Designing an antibody against a DUF5615 domain-containing protein

The binder covers a patch of helix and neighbouring loops on a DUF5615 domain-containing protein from Terriglobia, a surface that mixes nonpolar side chains, exposed backbone and charges. The binder is an antibody Fv, made of a heavy-chain and a light-chain variable domain. All structures and outcomes here are predictions from a structural model, plausible but untested by experiment.

Target sequence: MKFLLDENLSELHAKTLRSMGHDVVSVVELGLSGADDLDVRDAAIEQARILVTLDADFANILRYPPANTPGVVRLRLHPAVEEAIDTMLRYAIPRLAGINLSGKLAVVDERKIRIRG

Starting design: VH: EVQLQESGPSLVKPSQTLSLTCSVTGDSITNRFWSWIRKFPGNKLEYMGYILSEEYKNYHPSLKSRISITRDTSKNQHYLQLSSVTTEDTATYYCANFSSDYWGEGTLVTVSA VL: DIVLTQSPATLSVTPGDSVSLSCRASQSISNSLHWYQQKSHESPRLLIKYADTLESGIPSRFSGSGSGTDFTLSINSVETEDFGMYFCQQVVSFPLTFGGGTKLEIK

Here is the predicted structure of the unmutated complex.
């Protein structure tokens, strides 16, 4: 899978996804630190990458429709402790393998993965 | 409403294993990360670790060789085991959810000969 | 480990006073700091999330500020139920760590 990591995800998270065999680029690596959510969404479309984010705004499908995107994975964990988010990725990403996320929003929390689209 | 209650022995001898239970009501334990925190004499708090599932958990590095956090979903309980205790493990032990908006009442455990 | 240093260790005040409690981190933690209150014989109670966000049900006389390494909990017009221990906690990375606490006591 090809991922774009939003600014609030760390190099640890990028390394974890790469260790699983995925192609990963971060918002920071693209020089988009501090960019608006629409710019990040547009970068994900241009790069043909599934966006991974902690931002609640991407769960608002009326404002940020997942349609015409390669997909969005929103992680919901509070507090967003770096190692706990890493734990959540190790749980969630293998369970999303084999699912076509194109045009869809996957919302991941402590217990569930929900697909909307 | 979510409620948590710790239970277990209040006195444990050195070198023994400390075993505590957290009983959860008002929610399924499968819906959250669960944590153990302890408060030493002198008001020092230590975050001991958390559990998401049997395969996904994390422990404080200083405790990693002697701590185990487990759960039983059929009883809606999660557990703390701390092996090879010393008097330095005397503390009030709390269970909480990961976001720390629900806490148990705490249970004082004294390690003494 | 990220060390949090709270000051003062003890703060003696009269009800109605306004006070500020300090928490300093050993490295930048952005806004990833929580504040807790713990009264005698009670469990900790979450007051403030992410430096400045008031938890639901907490009185508006409590407020938080700061980012990076220097953080402040403010209580405007202390009430008698506010006496007790106050702890900061960083939520950036494991192990999660707490400050040593500030005791707020009646003068």
């Amino acid at each position: 899978m090809k991922f774009l990591l939003d600014e609030n995800l760390s190099e640890l998270h990028a390394k974890t996804l790469r260790s699983m065999g995925h192609d990963v680029v971060s918002v920071v690596e693209l020089g988009l630190s501090g960019a608006d959510d629409l710019d990040v969404r547009d970068a994900a479309i241009e790069q043909a990458r599934i966006l991974v984010t902690l931002d609640a705004d991407f769960a608002n499908i009326l404002r940020y429709p997942p349609a015409n995107t390669p997909g969005v994975v929103r992680l919901r964990l509070h507090p967003a402790v770096e190692e706990a988010i890493d734990t959540m990725l190790r749980y969630a990403i293998p369970r999303l393998a084999g699912i076509n996320l194109s045009g869809k929003l996957a919302v991941v929390d402590e217990r569930k993965i929900r697909i909307r689209g | 409403e979510v409620q948590l209650q710790e239970s277990g022995p209040s006195l444990v001898k050195p070198s023994q294993t400390l075993s505590l239970t957290c009983s959860v009501t008002g929610d399924s334990i499968t819906n959250r990360f669960w944590s153990w925190i302890r408060k030493f004499p002198g008001n020092k708090l230590e975050y001991m670790g958390y559990i998401l599932s049997e395969e996904y958990k994390n422990y404080h590095p200083s405790l990693k060789s002697r701590i185990s956090i487990t759960r039983d979903t059929s009883k809606n309980q999660h557990y703390l085991q701390l092996s090879s205790v010393t008097t330095e493990d005397t503390a009030t032990y709390y269970c909480a959810n990961f976001s720390s908006d629900y806490w148990g009442e705490g249970t004082l455990v004294t390690v003494s000969a | 480990d990220i060390v949090l240093t709270q000051s003062p260790a003890t703060l003696s005040v009269t009800p109605g006073d306004s006070v500020s409690l300090s928490c300093r981190a050993s490295q930048s933690i952005s806004n990833s700091l929580h504040w807790y209150q713990q009264k005698s014989h009670e469990s900790p109670r979450l007051l403030i999330k992410y430096a400045d966000t008031l938890e639901s049900g907490i009185p508006s006389r409590f407020s938080g500020s700061g980012s990076g390494t220097d953080f402040t909990l403010s209580i405007n017009s202390v009430e008698t139920e506010d006496f007790g221990m106050y702890f900061c906690q960083q939520v950036v990375s494991f192990p999660l760590t707490f400050g040593g606490g500030t005791k707020l006591e009646i003068k």

Residues are numbered sequentially along each chain, without a standard antibody scheme. Each candidate is made from, and compared with, the best design so far, called the reference. At first, that is the starting design.

Problem: What is the predicted effect on binding of heavy-chain Tyr56Pro together with heavy-chain Phe98Met?

Solution: Strongly negative. In the reference, heavy-chain Tyr56 lies against target Thr87, Arg90 and Tyr91, while heavy-chain Phe98 nestles among target Leu77, His78, Pro79, Val81 and Ala84. The candidate gives up both aromatic rings and cannot be placed reliably on the target. Either change could be responsible, and neither is kept.

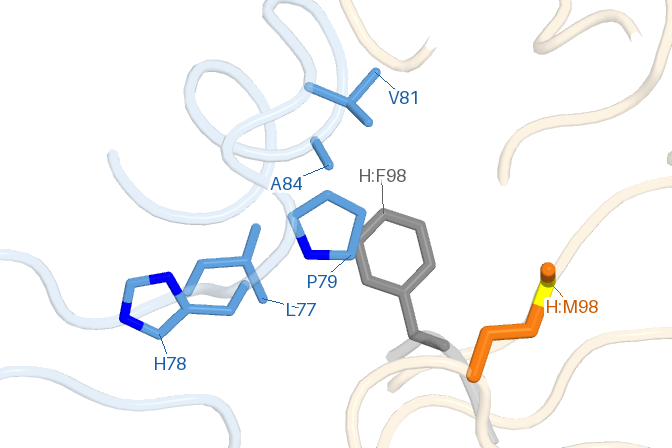
Heavy-chain Phe98Met laid onto the reference pose near target Leu77, Pro79 and Val81, with the old side chain gray, the new one orange and target residues blue. These views use one predicted model apiece and draw its polar contacts as dashes; a bond that most other predictions lack is treated as absent in the text.

Problem: Assume light-chain Tyr50Phe and Phe94Ala are introduced. Is binding predicted to drop?

Solution: Yes, steeply. Light-chain Tyr50 rests on target Pro79 and hydrogen bonds to the backbone of target Ala80. Light-chain Phe94 leans on target Glu83 and bonds to it through its own backbone. The changes remove a hydroxyl and a ring, but with no dependable pose their effects cannot be separated. The reference stands.

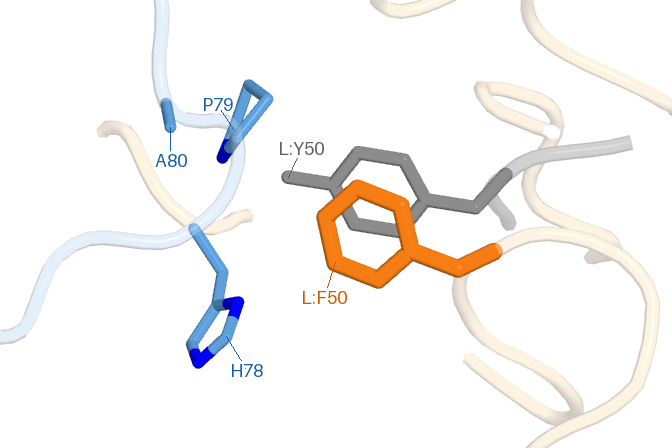
Light-chain Tyr50Phe beside target His78, Pro79 and Ala80.

Problem: Is light-chain Val92Leu with Ser93Arg predicted to gain affinity?

Solution: Yes, predicted affinity improves. Light-chain position 92 in CDR-L3 keeps its backbone-to-backbone hydrogen bond with target Glu82. Next door, serine only grazes the target, whereas the longer, positive arginine forms a salt bridge with Glu82. That pairing may help, but the leucine arrives with it, so the credit cannot be assigned. Both changes enter the reference.

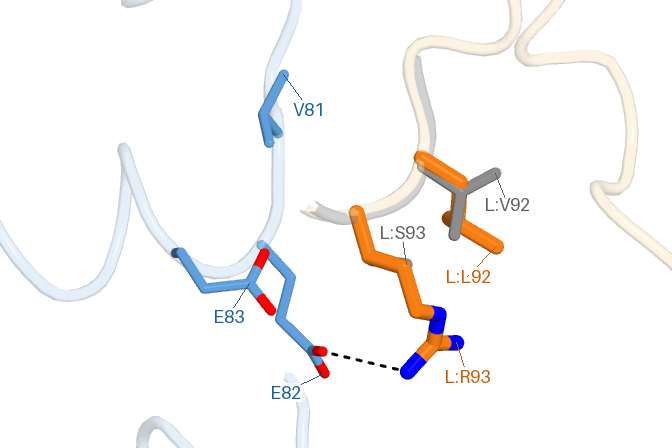
Light-chain Val92Leu and Ser93Arg beside target Val81, Glu82 and Glu83.

Problem: What is the predicted effect of heavy-chain Phe98Tyr?

Solution: Neutral. This CDR-H3 ring still meets target Leu77, His78, Pro79 and Ala84, and it trades contact with Val81 for a hydrogen bond to the Pro79 backbone. Heavy-chain Ser99 gains a bond to the backbone of target His78, while heavy-chain Phe33 loses its backbone bond to target Glu110. Gains and losses seem to cancel, and phenylalanine stays.

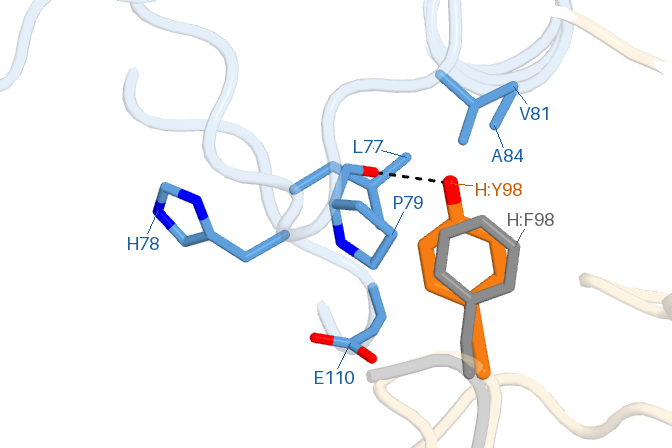
Heavy-chain Phe98Tyr among target Leu77, His78, Pro79, Val81 and Ala84.

Problem: Suppose heavy-chain Tyr56Phe and light-chain Leu96Phe are made together. Is binding predicted to fall?

Solution: Yes, a long way. Besides its packing, heavy-chain Tyr56 hydrogen bonds to the backbone of target Arg90 in the current reference, and light-chain Leu96 sits against target Val81. One change removes a hydroxyl and the other adds bulk. No trustworthy pose emerges to show which matters, and both are discarded.

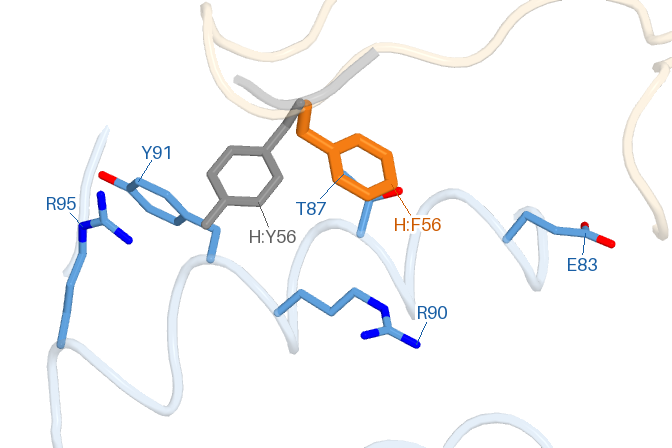
Heavy-chain Tyr56Phe laid onto the reference pose near target Thr87, Arg90 and Tyr91.

Problem: Is heavy-chain Phe98Met, on its own, predicted to gain affinity?

Solution: No, it greatly reduces predicted affinity. The phenylalanine sits in the largely nonpolar patch around target Leu77, Pro79, Val81 and Ala84, and with methionine the binder finds no convincing placement. A flexible chain probably cannot replace a broad, rigid ring here. This change alone might account for the first candidate's result. Phenylalanine remains.

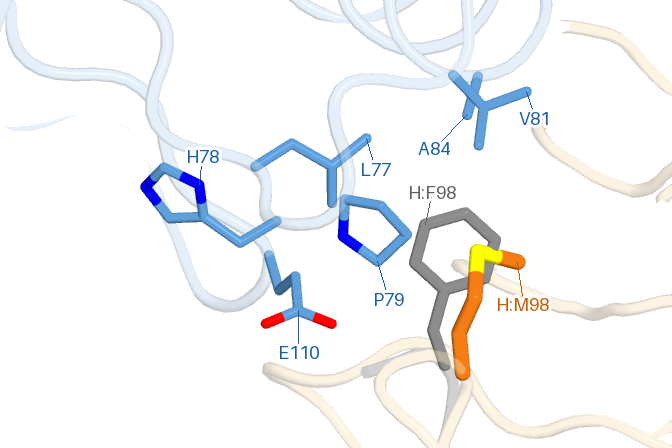
Heavy-chain Phe98Met laid onto the reference pose near target Leu77, Pro79, Val81 and Ala84.

Problem: What does heavy-chain Leu52Tyr do to predicted binding?

Solution: Positive. In the reference, this CDR-H2 leucine only skims target Thr87, Tyr91 and Glu110. Tyrosine settles against the first two and hydrogen bonds to the Glu110 backbone, so its ring and hydroxyl both appear useful. CDR-H1 engages too: heavy-chain Asp27 forms a salt bridge with target Arg111, heavy-chain Ser28 bonds to that arginine through its backbone, and heavy-chain Arg32 pairs with target Glu110. The costs are a bond from heavy-chain Tyr50 to target Thr87 and the contact of heavy-chain Phe98 with target His78. This candidate becomes the reference.

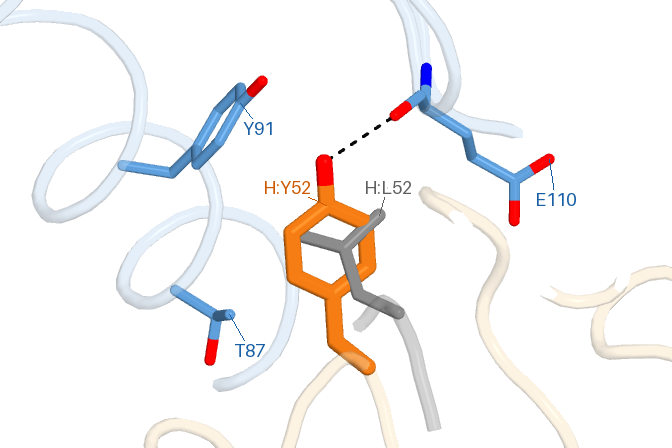
Heavy-chain Leu52Tyr beside target Thr87, Tyr91 and Glu110.

Problem: Assume heavy-chain Asn31Trp is introduced. Is binding predicted to drop?

Solution: Yes, it is predicted to drop. The asparagine lies against target Arg111 and shares a backbone hydrogen bond with it, whereas tryptophan hardly reaches it. Heavy-chain Asp27 and Ser28 also let go of Arg111. Heavy-chain Arg32 trades its salt bridge with target Glu110 for a backbone bond and contacts with target Tyr91. The large ring seems to unsettle the loop, and it is not kept.

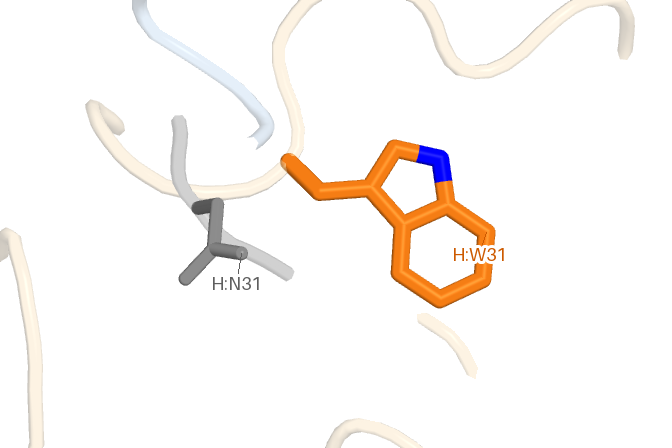
Heavy-chain Asn31Trp, with the reference binder laid onto the new pose and no target residue near enough to draw.

Problem: Is light-chain Arg93Lys a predicted gain-of-affinity change?

Solution: No, predicted affinity is about the same. Lysine keeps the positive charge but loses the salt bridge with target Glu82, only brushing that residue and its neighbours. The bridge itself therefore seems dispensable, although a nearby positive charge may still help. Arginine stays.

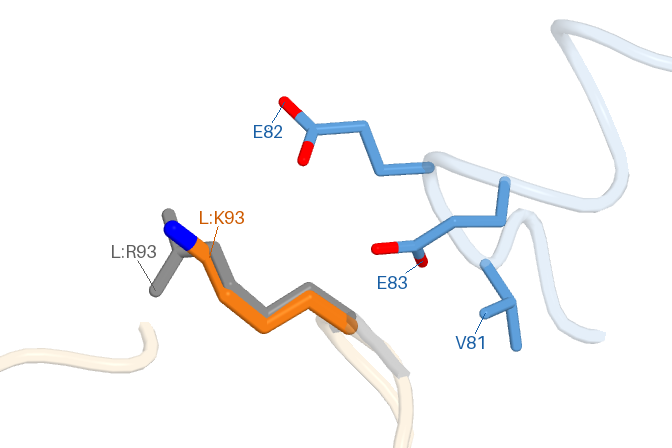
Light-chain Arg93Lys near target Val81, Glu82 and Glu83.

Problem: How does light-chain Phe94Leu affect predicted binding?

Solution: Neutral. Leucine preserves the packing and backbone bond with target Glu83 and also touches target Val81. Heavy-chain Tyr50 regains its bond to target Thr87, while heavy-chain Arg32 loses its salt bridge with target Glu110. This position apparently needs no aromatic ring, but the reference is unchanged.

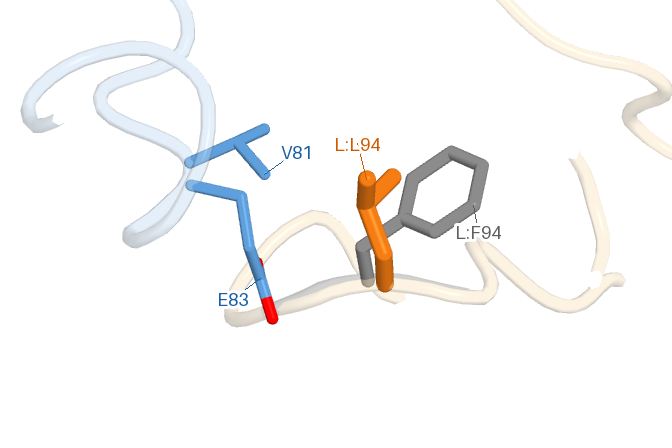
Light-chain Phe94Leu beside target Val81 and Glu83.

Problem: Suppose light-chain Arg93Glu is made. Is binding predicted to weaken?

Solution: Yes, sharply. The salt bridge with target Glu82 gives way to two negative charges close together. Since lysine loses the bridge at little cost, repulsion is the likelier cause. The change is dropped.

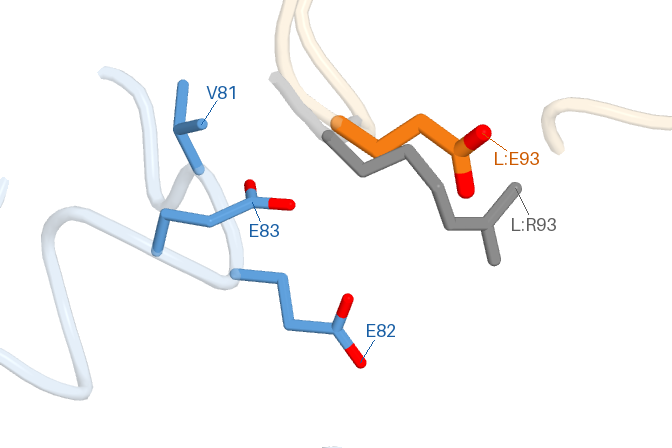
Light-chain Arg93Glu near target Val81, Glu82 and Glu83.

Problem: Is light-chain Phe94Arg predicted to gain affinity?

Solution: No, it reduces predicted affinity. Arginine keeps the packing and backbone bond with target Glu83, but forms no salt bridge despite the opposite charge. The contacts do not explain the loss, though an unpaired charge may be costly where phenylalanine and leucine are comfortable. The reference stands.

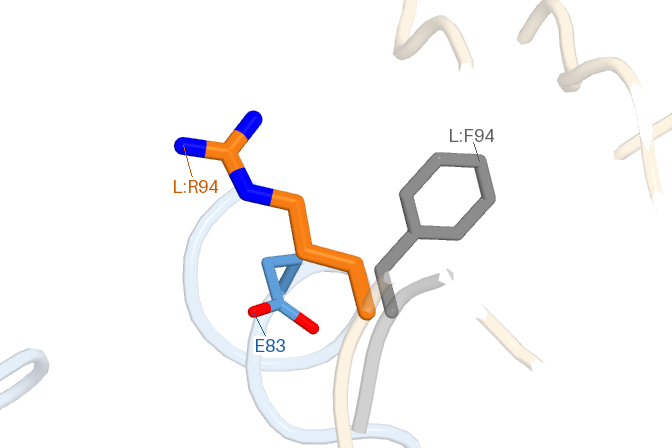
Light-chain Phe94Arg beside target Glu83.

Problem: What is the predicted effect of light-chain Leu96Phe alone?

Solution: Strongly negative. Leucine fits against target Val81, and with phenylalanine there is no reliable pose. Both are nonpolar, so size or shape is the probable obstacle. Leucine stays, and this result leaves open whether heavy-chain Tyr56Phe does any harm in the earlier pair.

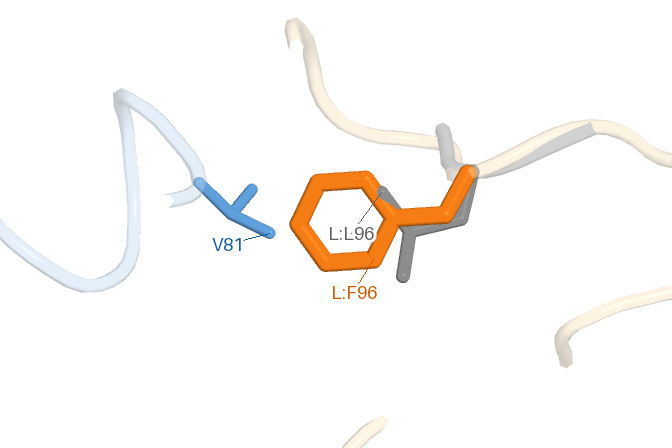
Light-chain Leu96Phe laid onto the reference pose beside target Val81.

Problem: Assume heavy-chain Asp27Asn and light-chain Phe94Glu are introduced. Is binding predicted to drop?

Solution: Yes, it is predicted to fall. The neutral asparagine loses the salt bridge with target Arg111 and makes no lasting contact. Heavy-chain Ser28 and Arg32 also lose their bonds to target Arg111 and Glu110, respectively. The light-chain glutamate keeps the old contacts with target Glu83 but brings a like charge beside it. Either change could hurt, and neither is carried forward.

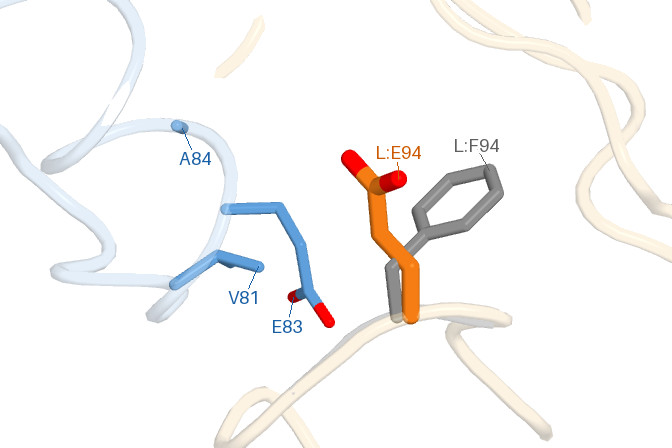
Light-chain Phe94Glu near target Val81, Glu83 and Ala84.

Problem: Is light-chain Phe94Met a predicted gain-of-affinity change?

Solution: Yes, predicted affinity improves. Methionine makes the same packing and backbone bond with target Glu83, so the contacts offer no explanation. Perhaps its uncharged, unbranched chain follows that surface better than phenylalanine or leucine does. The change joins the reference.

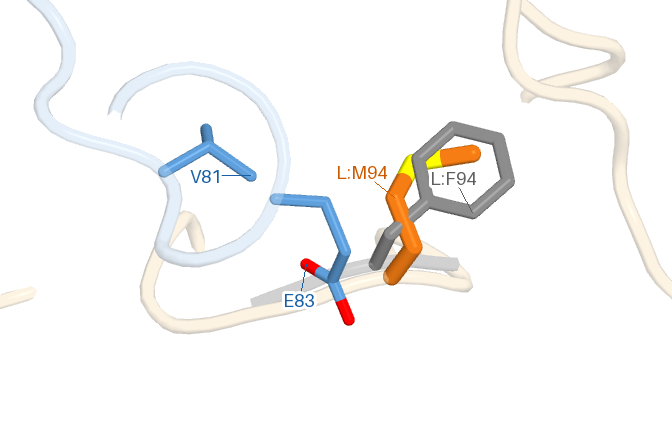
Light-chain Phe94Met beside target Val81 and Glu83.

Problem: What is the predicted effect of heavy-chain Arg32Gly with Ser99Ala?

Solution: Neutral. The arginine pairs with target Glu110 but also lies against the like-charged target Arg111, so glycine may remove attraction and repulsion together. Serine and alanine alike only graze target His78 and Pro79. Heavy-chain Tyr52 gains packing against target Glu110, and heavy-chain Ser28 loses its bond to target Arg111. Neither change is adopted.

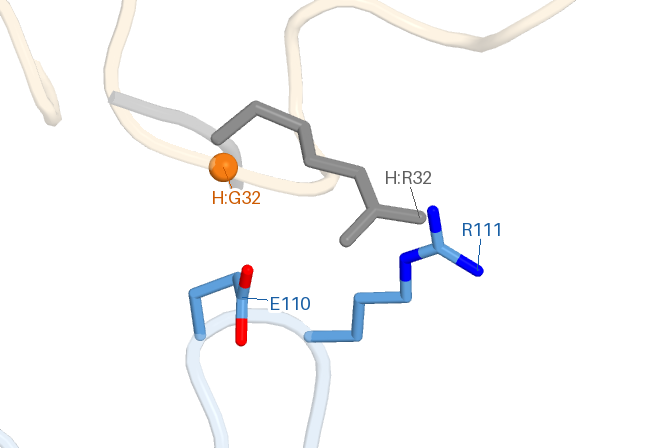
Heavy-chain Arg32Gly near target Glu110 and Arg111.

Problem: Suppose heavy-chain Phe98Leu is made. Is binding predicted to decline?

Solution: Yes, severely. Phenylalanine presses against target Leu77, Pro79, Val81 and Ala84, while leucine merely skims His78 and Pro79. Light-chain Tyr50 also loses its packing on target Pro79. Heavy-chain Tyr50 shifts from target Ala84 to Glu83 and Thr87, and heavy-chain Tyr52 reaches target Met88, without making up the loss. Taken with the methionine and tyrosine results, this suggests the site needs an aromatic ring. Phenylalanine is retained.

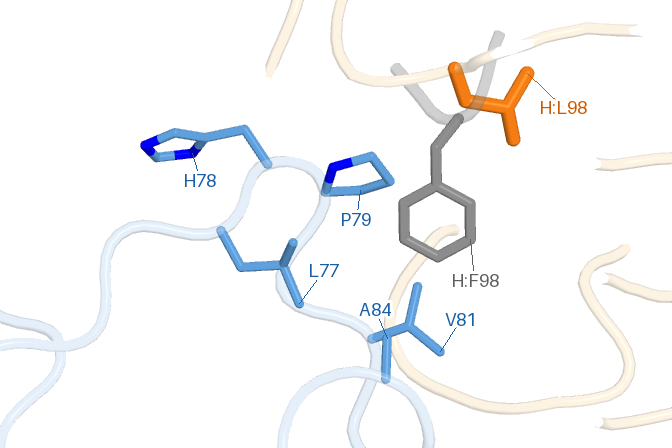
Heavy-chain Phe98Leu near target Leu77, His78, Pro79, Val81 and Ala84.

Problem: Is heavy-chain Ser28Phe predicted to gain affinity?

Solution: No, predicted affinity is essentially unchanged. This position bonds to target Arg111 through its backbone, which phenylalanine does equally well, and the ring adds no contact. Serine stays.

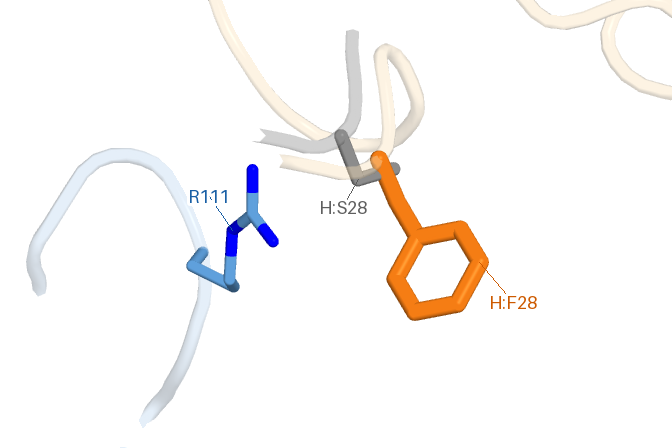
Heavy-chain Ser28Phe beside target Arg111.

The best design overall carries heavy-chain Leu52Tyr and light-chain Val92Leu, Ser93Arg and Phe94Met. It is predicted to bind far better than the starting design, with a confidently modelled interface.

Final design: VH: EVQLQESGPSLVKPSQTLSLTCSVTGDSITNRFWSWIRKFPGNKLEYMGYIYSEEYKNYHPSLKSRISITRDTSKNQHYLQLSSVTTEDTATYYCANFSSDYWGEGTLVTVSA VL: DIVLTQSPATLSVTPGDSVSLSCRASQSISNSLHWYQQKSHESPRLLIKYADTLESGIPSRFSGSGSGTDFTLSINSVETEDFGMYFCQQVLRMPLTFGGGTKLEIK

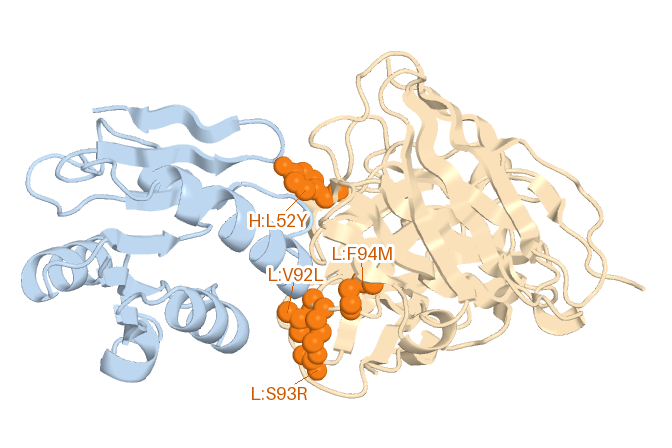
The final complex, with the target pale blue, the binder pale orange and the side chains that differ from the start as orange spheres.

At the nonpolar patch around target Leu77, Pro79, Val81 and Ala84, the predictions favor an aromatic ring at heavy-chain 98 and leucine at light-chain 96. Heavy-chain Phe33 and Tyr50 and light-chain Tyr50 and Val91 also line this area, though none is tested alone. Near target Thr87, they favor tyrosine at heavy-chain 52, which reaches the backbone of target Glu110, while heavy-chain Tyr56 covers the helix beside it.

By target Glu82 and Glu83, the predictions favor keeping the backbone bonds from light-chain 92 and 94, with an uncharged side chain at 94, preferably methionine. Arginine or lysine suits light-chain 93, although the final model shows no steady salt bridge there. At target Arg111, they favor keeping heavy-chain Asn31 and probably Asp27, while the side chains at heavy-chain 28 and 32 seem more forgiving.

The choices to avoid, on these predictions, are methionine or leucine at heavy-chain 98, bulky rings at heavy-chain 31 and light-chain 96, a negative charge at light-chain 93, and arginine or probably any charge at light-chain 94.